Design review of a minibinder against Pseudoalteromonas regulatory protein RecX

Target RecX sequence: MTEKEQAKLKNYVLWLLSRQEYSKAQIAKKLAARCEDNEFIEKLILWCEDYGFIDDIRYAESFVRRQINKGLGLMRIKNEAYQKGVSADLVQTIVEELEIDWYLQAQSAYNKKFTNTSSSLDFKEKAKRIRYMSYRGFNHEQIEFAMQTSPSNE

Starting binder sequence: HSEEEEEQEQLQRELPEVLEEIVEDLRPMTRDNERQQAANAAEGGGGGEAAEAEAEGAARMLAPLQAQYLSSVLYLLAKLI

Backbone model:
Amino acid sequence: MTEKEQAKLKNYVLWLLSRQEYSKAQIAKKLAARCEDNEFIEKLILWCEDYGFIDDIRYAESFVRRQINKGLGLMRIKNEAYQKGVSADLVQTIVEELEIDWYLQAQSAYNKKFTNTSSSLDFKEKAKRIRYMSYRGFNHEQIEFAMQTSPSNE
Amino acid sequence: HSEEEEEQEQLQRELPEVLEEIVEDLRPMTRDNERQQAANAAEGGGGGEAAEAEAEGAARMLAPLQAQYLSSVLYLLAKLI
């Protein structure tokens, strides 16, 4: 690559990072779409990491907090994190440090989506709720806790 | 009819419908994994070792989500029946 082409790519990555955080994997993908010089791309990414412009731990913590605020369960968070270039092991470490209570997380997500009004839940409604909670990444113990501790209707 | 007989007849009608809904829930999970693998293959131009490792990694992460979904749904439904 010429020095002019290198400067343009460096300006592009700095522009990206000025607007939002990205994982290393996300930046690598964006740079690969603009440049075939993999050796220079690797050097540029290391430069960004050295100066703290890219930090996968910082990115992952922010990402995990946003998914928790959306009411997602751990397995769903791990799956979506992988698509952003964040490993499941890093997600596990972050949620342990945040001391997330997955039973309360499930309860909050359940109560936000479902209201218990007027009548007892029939089989099809119970099944619908179980499917919803399972799809959001909660395990059966968490789902069972959420449904058993929610206000019953009459 | 007794209340138990009516409940059992209703479960027999509703269970197949619920099982079909479970299959539909899984479709998005499968399609997302297939699209990611196809995109990786297209970018890789027929895949080197790195592209194969990335595709295997993506499939590995989706599989645990699908497994927990099925395990949780089937376990809890079995308790209702």

The 81-residue binder lays two helices across a mostly helical site. Its first helix sets hydrophobic side chains against target F123 and A127, and acidic ones against target K124 and R131. Its second helix runs from target Y82 and M75, past Y135 and the G137 to N139 loop, to a patch formed by target I130, H140, I143 and E144. All structures and binding effects here are computed and would need confirming by experiment.

Round 1 makes the replacement Y69V in the second helix, where the tyrosine lies against target R131, S134 and Y135. The binder's predicted grip loosens greatly. Valine reaches only S134, and new hydrogen bonds from binder N33 and Q37 to target Q83 do not compensate. The small side chain probably leaves bare a surface that the ring covered.

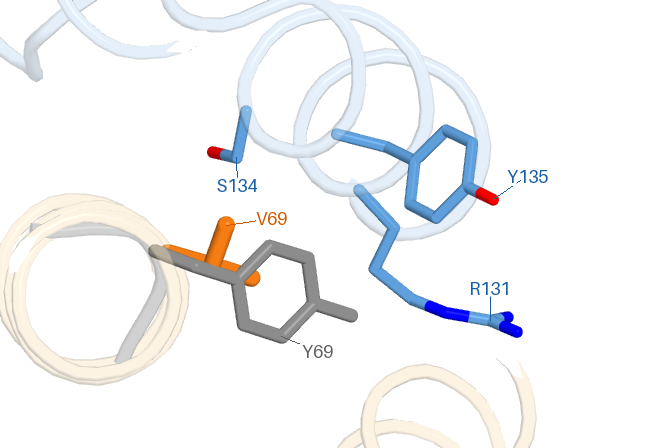
Y69V beside target R131, S134 and Y135, with the old side chain gray, the new one orange and target residues blue. These views use one predicted model apiece and draw its polar contacts as dashes; the text follows the consensus of the predictions, so the two can differ.

Round 2 tries L65Y, one turn away, where leucine touches target M75, R76 and N79. Computed affinity improves over the starting design, and L65Y is carried forward. Tyrosine keeps those neighbors, reaches target Y135 and hydrogen-bonds to its backbone, so it likely adds a polar anchor without sacrificing packing. Binder N33, Q37 and N40 also gain hydrogen bonds to target Q83.

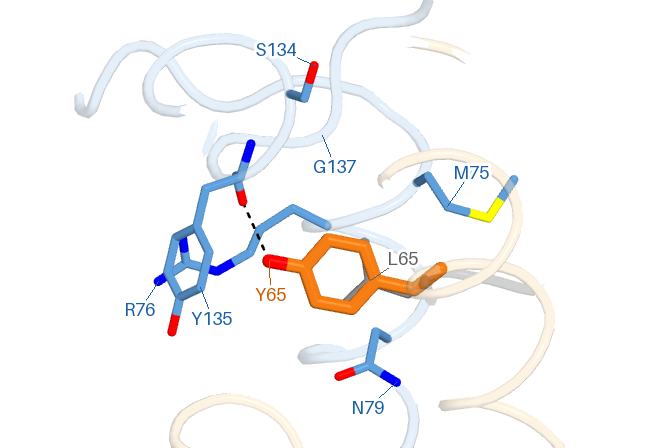
L65Y among target M75, R76, N79 and Y135.

Round 3 combines E4S/Q36E/M61Q. In the first helix, E4 has no lasting partner and Q36 rests on target Q83; in the second, M61 meets target K78, Y82 and A88. Predicted binding trails that of the best design so far. E36 stays on Q83 and Q61 trades A88 for target N79, while binder N40 and E54 lose hydrogen bonds to target Q83 and Y82, respectively. Those losses may explain the decline.

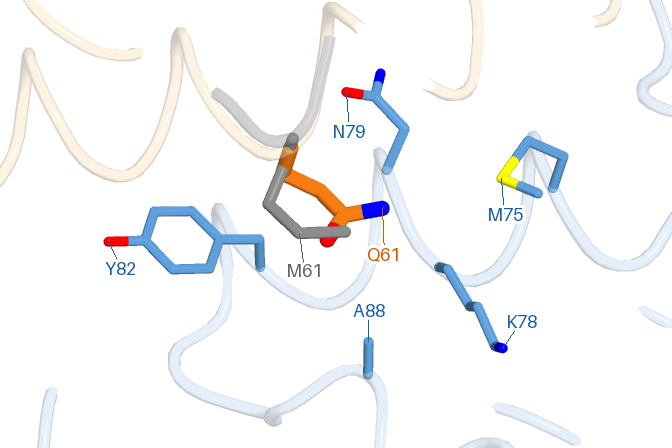
M61Q with target K78, N79, Y82 and A88.

Round 4 takes M61Q alone, replacing the methionine that meets target K78, Y82 and A88. Binding is expected to persist about unchanged, and the replacement is not kept. Glutamine gives up A88 but still lies along K78 and Y82, which apparently suffices. The previous decline therefore seems to involve the other replacements or their combination with this one.

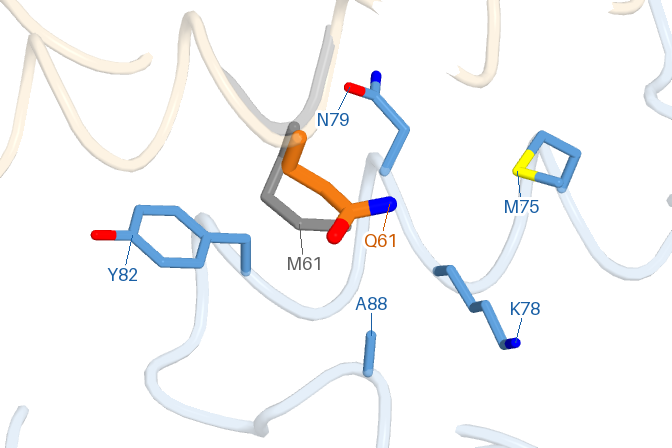
M61Q near target K78, Y82 and A88.

Round 5 applies E14F/D32E/L76D. Binder E14 touches target F123 and K124, D32 grazes target Y135, and L76 sits against target I130, H140, I143 and E144. Modelled binding is far lower. F14 keeps only F123, E32 has no stable contact, and D76 keeps only I130. Putting a carboxylate on a partly hydrophobic patch beside E144 is a likely cost, though it is not tested alone.

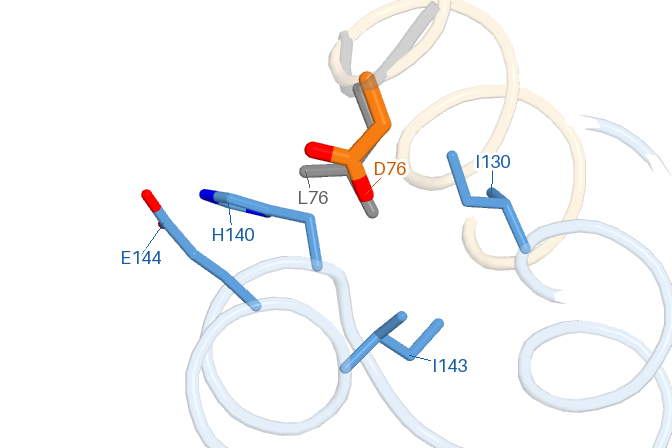
L76D facing target I130, H140, I143 and E144.

Round 6 alters the binder by N33Y/Q36T/G57I. N33 hydrogen-bonds to target Q83, Q36 leans on the same residue, and G57 skims target Y82. The predicted grip loosens. I57 now packs against Y82, but Y33 disengages, T36 hardly reaches Q83, and binder Q37 and N40 lose their hydrogen bonds to it. The added packing seems not to repay the loss of this polar network.

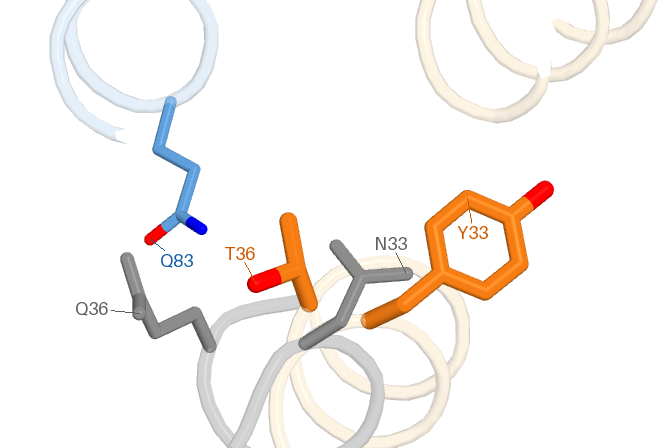
Q36T and N33Y beside target Q83.

Round 7 introduces P64M/Y65L/L77F along the second helix. P64 brushes target M75, Y65 bonds to the backbone of target Y135, and L77 touches target F123 and A127. Computed affinity is on par with the best design so far, which stands. L65 loses Y135, M64 settles on M75, and F77 shifts to target A127, I130 and R131. Since leucine at 65 is less favored on its own, one or both of the other replacements probably make up the difference.

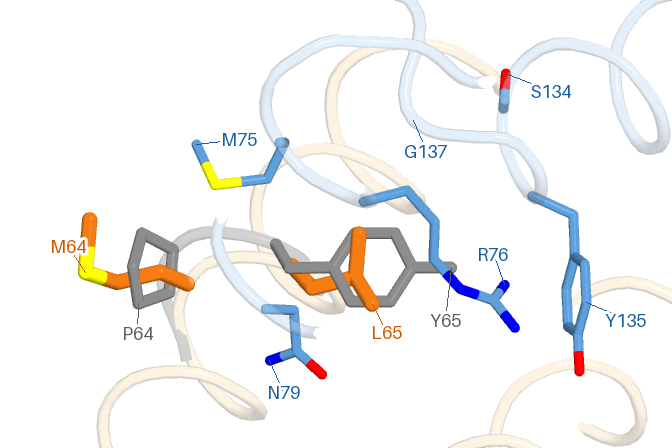
Y65L and P64M with target M75, R76, N79 and Y135.

Round 8 tests V18A/I22H/Q68T. Binder V18 covers target F123 and A127, and I22 lies on target R131. Q68 touches target M75 and N139 and hydrogen-bonds to the loop backbone at target G137 and F138. Predicted binding falls far behind the best design so far. The binder cannot be placed reliably, so its new contacts are unknown. Threonine may be too short to reach the loop, and the other replacements may erode hydrophobic packing.

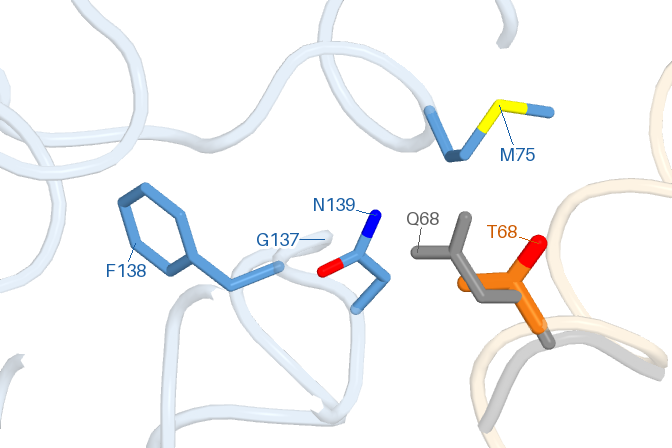
Q68T beside target M75, G137, F138 and N139.

Round 9 makes E17F/G44L/A58S. Binder E17 forms a salt bridge with target K124, G44 lightly meets target K29 and A33, and A58 rests on target Y82. Binding is expected to weaken. None of the new side chains holds a contact, and binder N33 and Q37 release target Q83, although N40 gains a hydrogen bond to target K29. The lost charge pair and lost packing could both contribute.

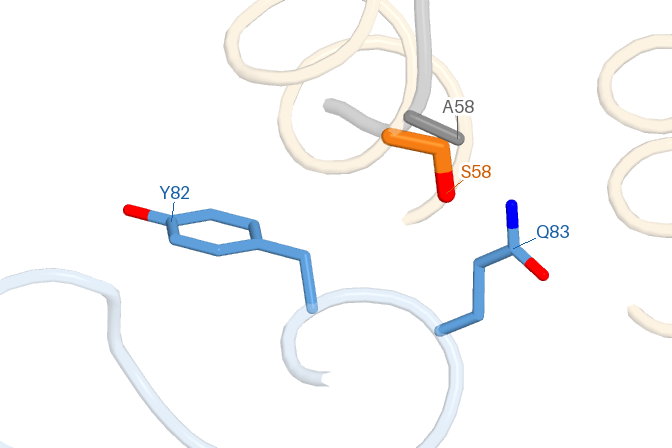
A58S near target Y82 and Q83.

Round 10 tries Y69W at the tyrosine that covers target R131, S134 and Y135. Modelled binding is much lower. Tryptophan keeps these partners and even adds hydrogen bonds with R131 and S134, so the local contacts do not explain the result. Farther off, binder Q37 loses target Q83, and binder E54 and A58 lose target Y82. The larger ring may shift how the whole binder sits.

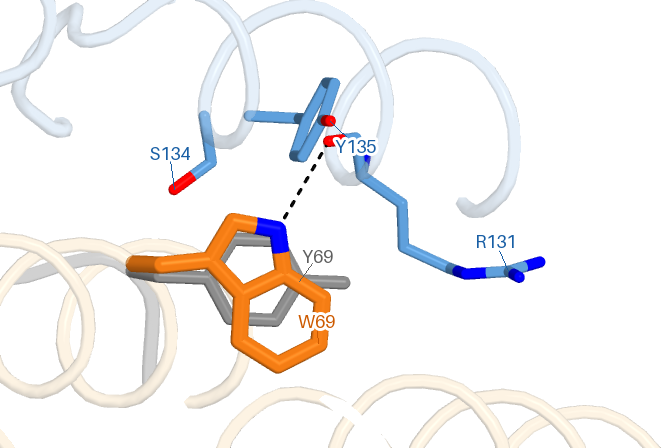
Y69W against target R131, S134 and Y135.

Round 11 joins M61Q/Y65W/K79S. Binder M61 touches target K78, Y82 and A88, Y65 bonds to the target Y135 backbone, and K79 pairs with target E144. The target is predicted to find this a far looser partner. W65 preserves the packing but not the hydrogen bond, Q61 and S79 hold no stable contacts, and the hydrogen bonds to target Q83 disappear. Several polar losses probably add up.

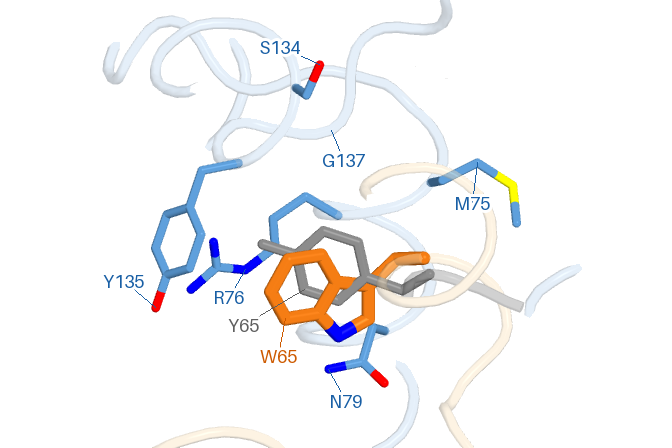
Y65W among target M75, R76, N79 and Y135.

Round 12 alters the binder by Q36S/V73L/K79V. Q36 lies on target Q83, V73 fits against target I130 and R131, and K79 makes the salt bridge to target E144. The modelled grip loosens sharply, and no trustworthy bound arrangement emerges. Leucine may crowd a space suited to valine, and V79 cannot form a charge pair, but neither effect is isolated.

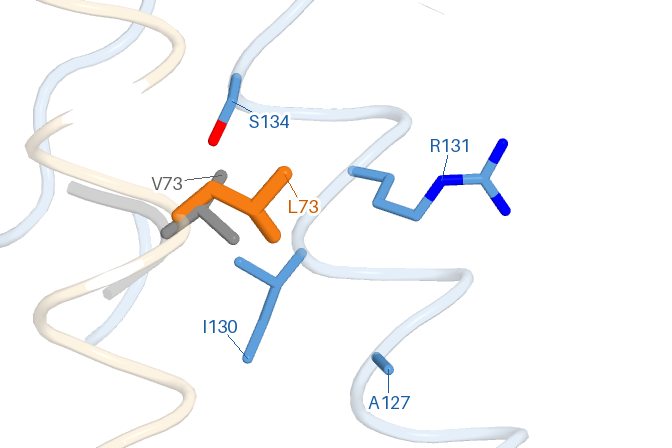
V73L with target A127, I130, R131 and S134.

Round 13 takes Y65W alone. The tyrosine packs against target M75, R76, N79 and Y135 and bonds to the Y135 backbone. Computed affinity declines relative to the best design so far. Tryptophan touches the same residues without that bond, and binder N33, Q36 and Q37 leave target Q83. Together with the leucine comparison, this suggests that the tyrosine's hydroxyl and fit matter more than bulk.

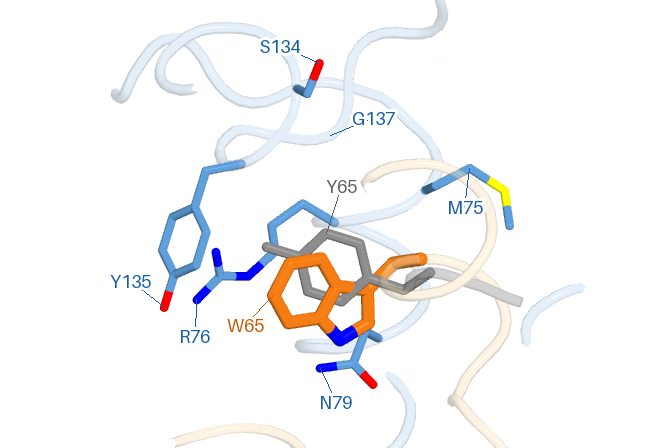
Y65W beside target M75, R76, N79 and Y135.

Round 14 combines E14D/P28Q/M61Q. Binder E14 touches target F123 and K124, P28 grazes target Y135, and M61 meets target K78, Y82 and A88. Predicted binding surpasses that of the best design so far, and all three replacements are carried forward. Their own contacts change little beyond the loss of A88, but binder D25 now packs against target Y135 and N40 adds a hydrogen bond to target Q83. Removing a proline may let the first helix seat better. M61Q alone is neutral, and the other two are not tested separately.

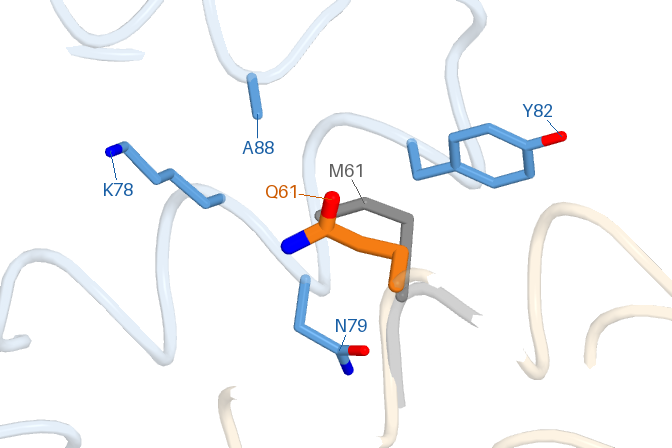
M61Q alongside target K78, N79, Y82 and A88.

Round 15 applies G44A late in the first helix, where glycine just reaches target K29 and A33. Binding is expected to stay about the same, so glycine remains. The added methyl group rests on K29, and binder D32 gains a hydrogen bond to target Y135. These contacts may be too exposed to add much.

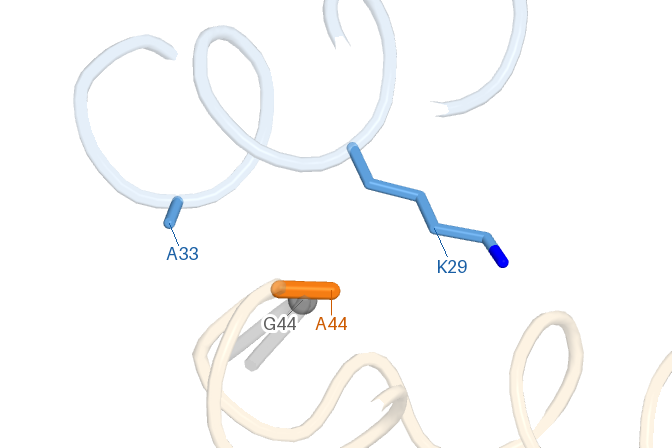
G44A near target K29 and A33.

Round 16 tests I22V/G44A/A51V. Binder I22 lies on target R131, G44 skims target K29 and A33, and A51, in the second helix, has no regular partner. Modelled binding is steady, and the set is not adopted. V22 still touches R131, A44 meets K29, and V51 stays off the interface. These modest size changes appear to be tolerated together.

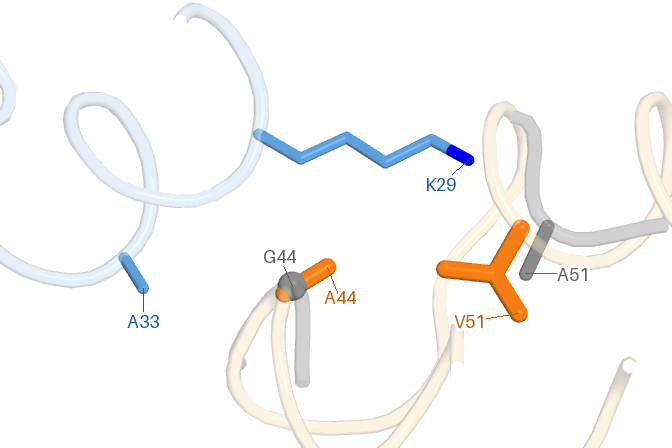
G44A and A51V with target K29 and A33.

Round 17 introduces D14T/V18I/V73Q. Binder D14 touches target F123 and K124, V18 covers target F123 and A127, and V73 meets target I130 and R131. The target is predicted to find this a much looser partner. I18 keeps its contacts and Q73 adds target S134, but T14 only grazes F123. Binder E17, I22 and D25 also lose contacts with target K124, R131 and Y135, respectively. A longer, polar residue at 73 may displace the first helix, though the other replacements could share the blame.

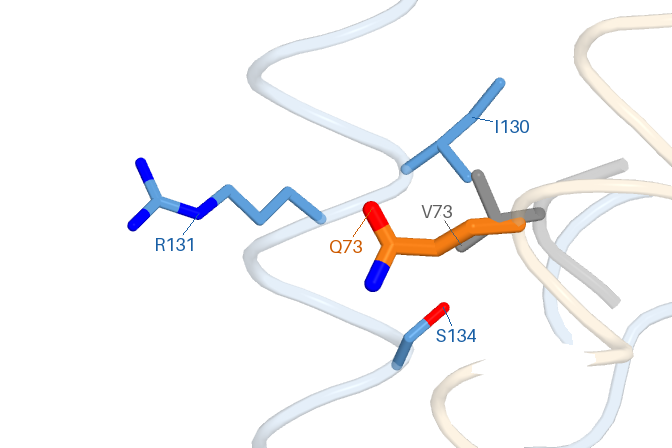
V73Q facing target I130, R131 and S134.

Round 18 alters the binder by Q36E, at the glutamine resting on target Q83. The predicted grip stays much as it was, and Q36 is retained. Glutamate keeps Q83 and adds a salt bridge to target K84. A surface charge pair must compete with water, which may be why it brings no clear gain.

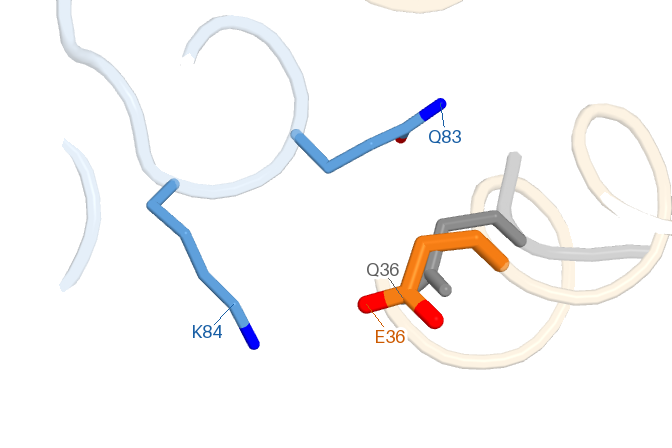
Q36E beside target Q83 and K84.

Round 19 makes D14E/A58G/L76V. Binder D14 touches target F123 and K124, A58 rests on target Y82, and L76 meets target I130, H140, I143 and E144. Computed affinity declines against the best design so far. E14 keeps the same partners, but G58 only brushes target Y82 and Q83, and V76 no longer reaches I143. Thinner packing plausibly outweighs a new hydrogen bond from binder D32 to target Y135.

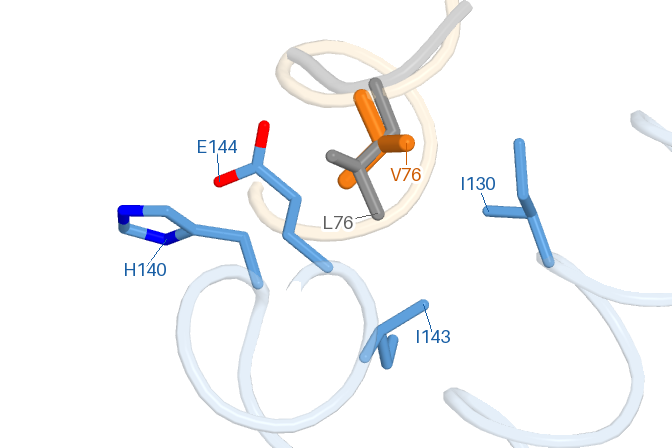
L76V with target I130, H140, I143 and E144.

The best design overall comes from round 14 and carries E14D/P28Q/M61Q/L65Y. It is predicted to bind far better than the starting design, and its interface is modelled with confidence.

Final binder sequence: HSEEEEEQEQLQRDLPEVLEEIVEDLRQMTRDNERQQAANAAEGGGGGEAAEAEAEGAARQLAPYQAQYLSSVLYLLAKLI

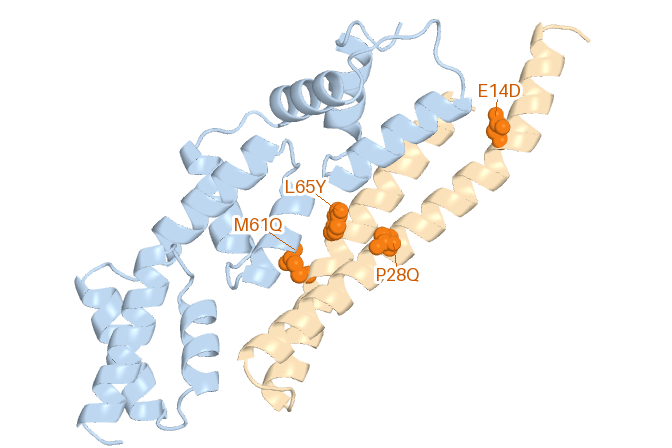
The final complex, with the target pale blue, the binder pale orange and side chains that differ from the start as orange spheres.

The predictions favor a second helix with tyrosines at binder positions 65 and 69. Y65 combines packing with a hydrogen bond to the target Y135 backbone and outperforms leucine and tryptophan. Y69 covers target R131, S134 and Y135, and both valine and tryptophan fare much worse there. Less directly, combined replacements support keeping binder Q68 for the target loop backbone, a compact V73 against target I130 and R131, a hydrophobic L76 reaching target I143, a positive K79 opposite target E144, and A58 on target Y82.

On the first helix, the favored design offers hydrophobic L11, L15 and V18 to target F123, acidic E17, E21 and D25 to target K124 and R131, and the amides N33, Q36, Q37 and N40 to target Q83. Binder positions 36, 44 and 61 accept some mild changes. The predictions argue against resizing either tyrosine, and against combinations that enlarge position 73, shorten or charge position 76, or strip away existing polar anchors.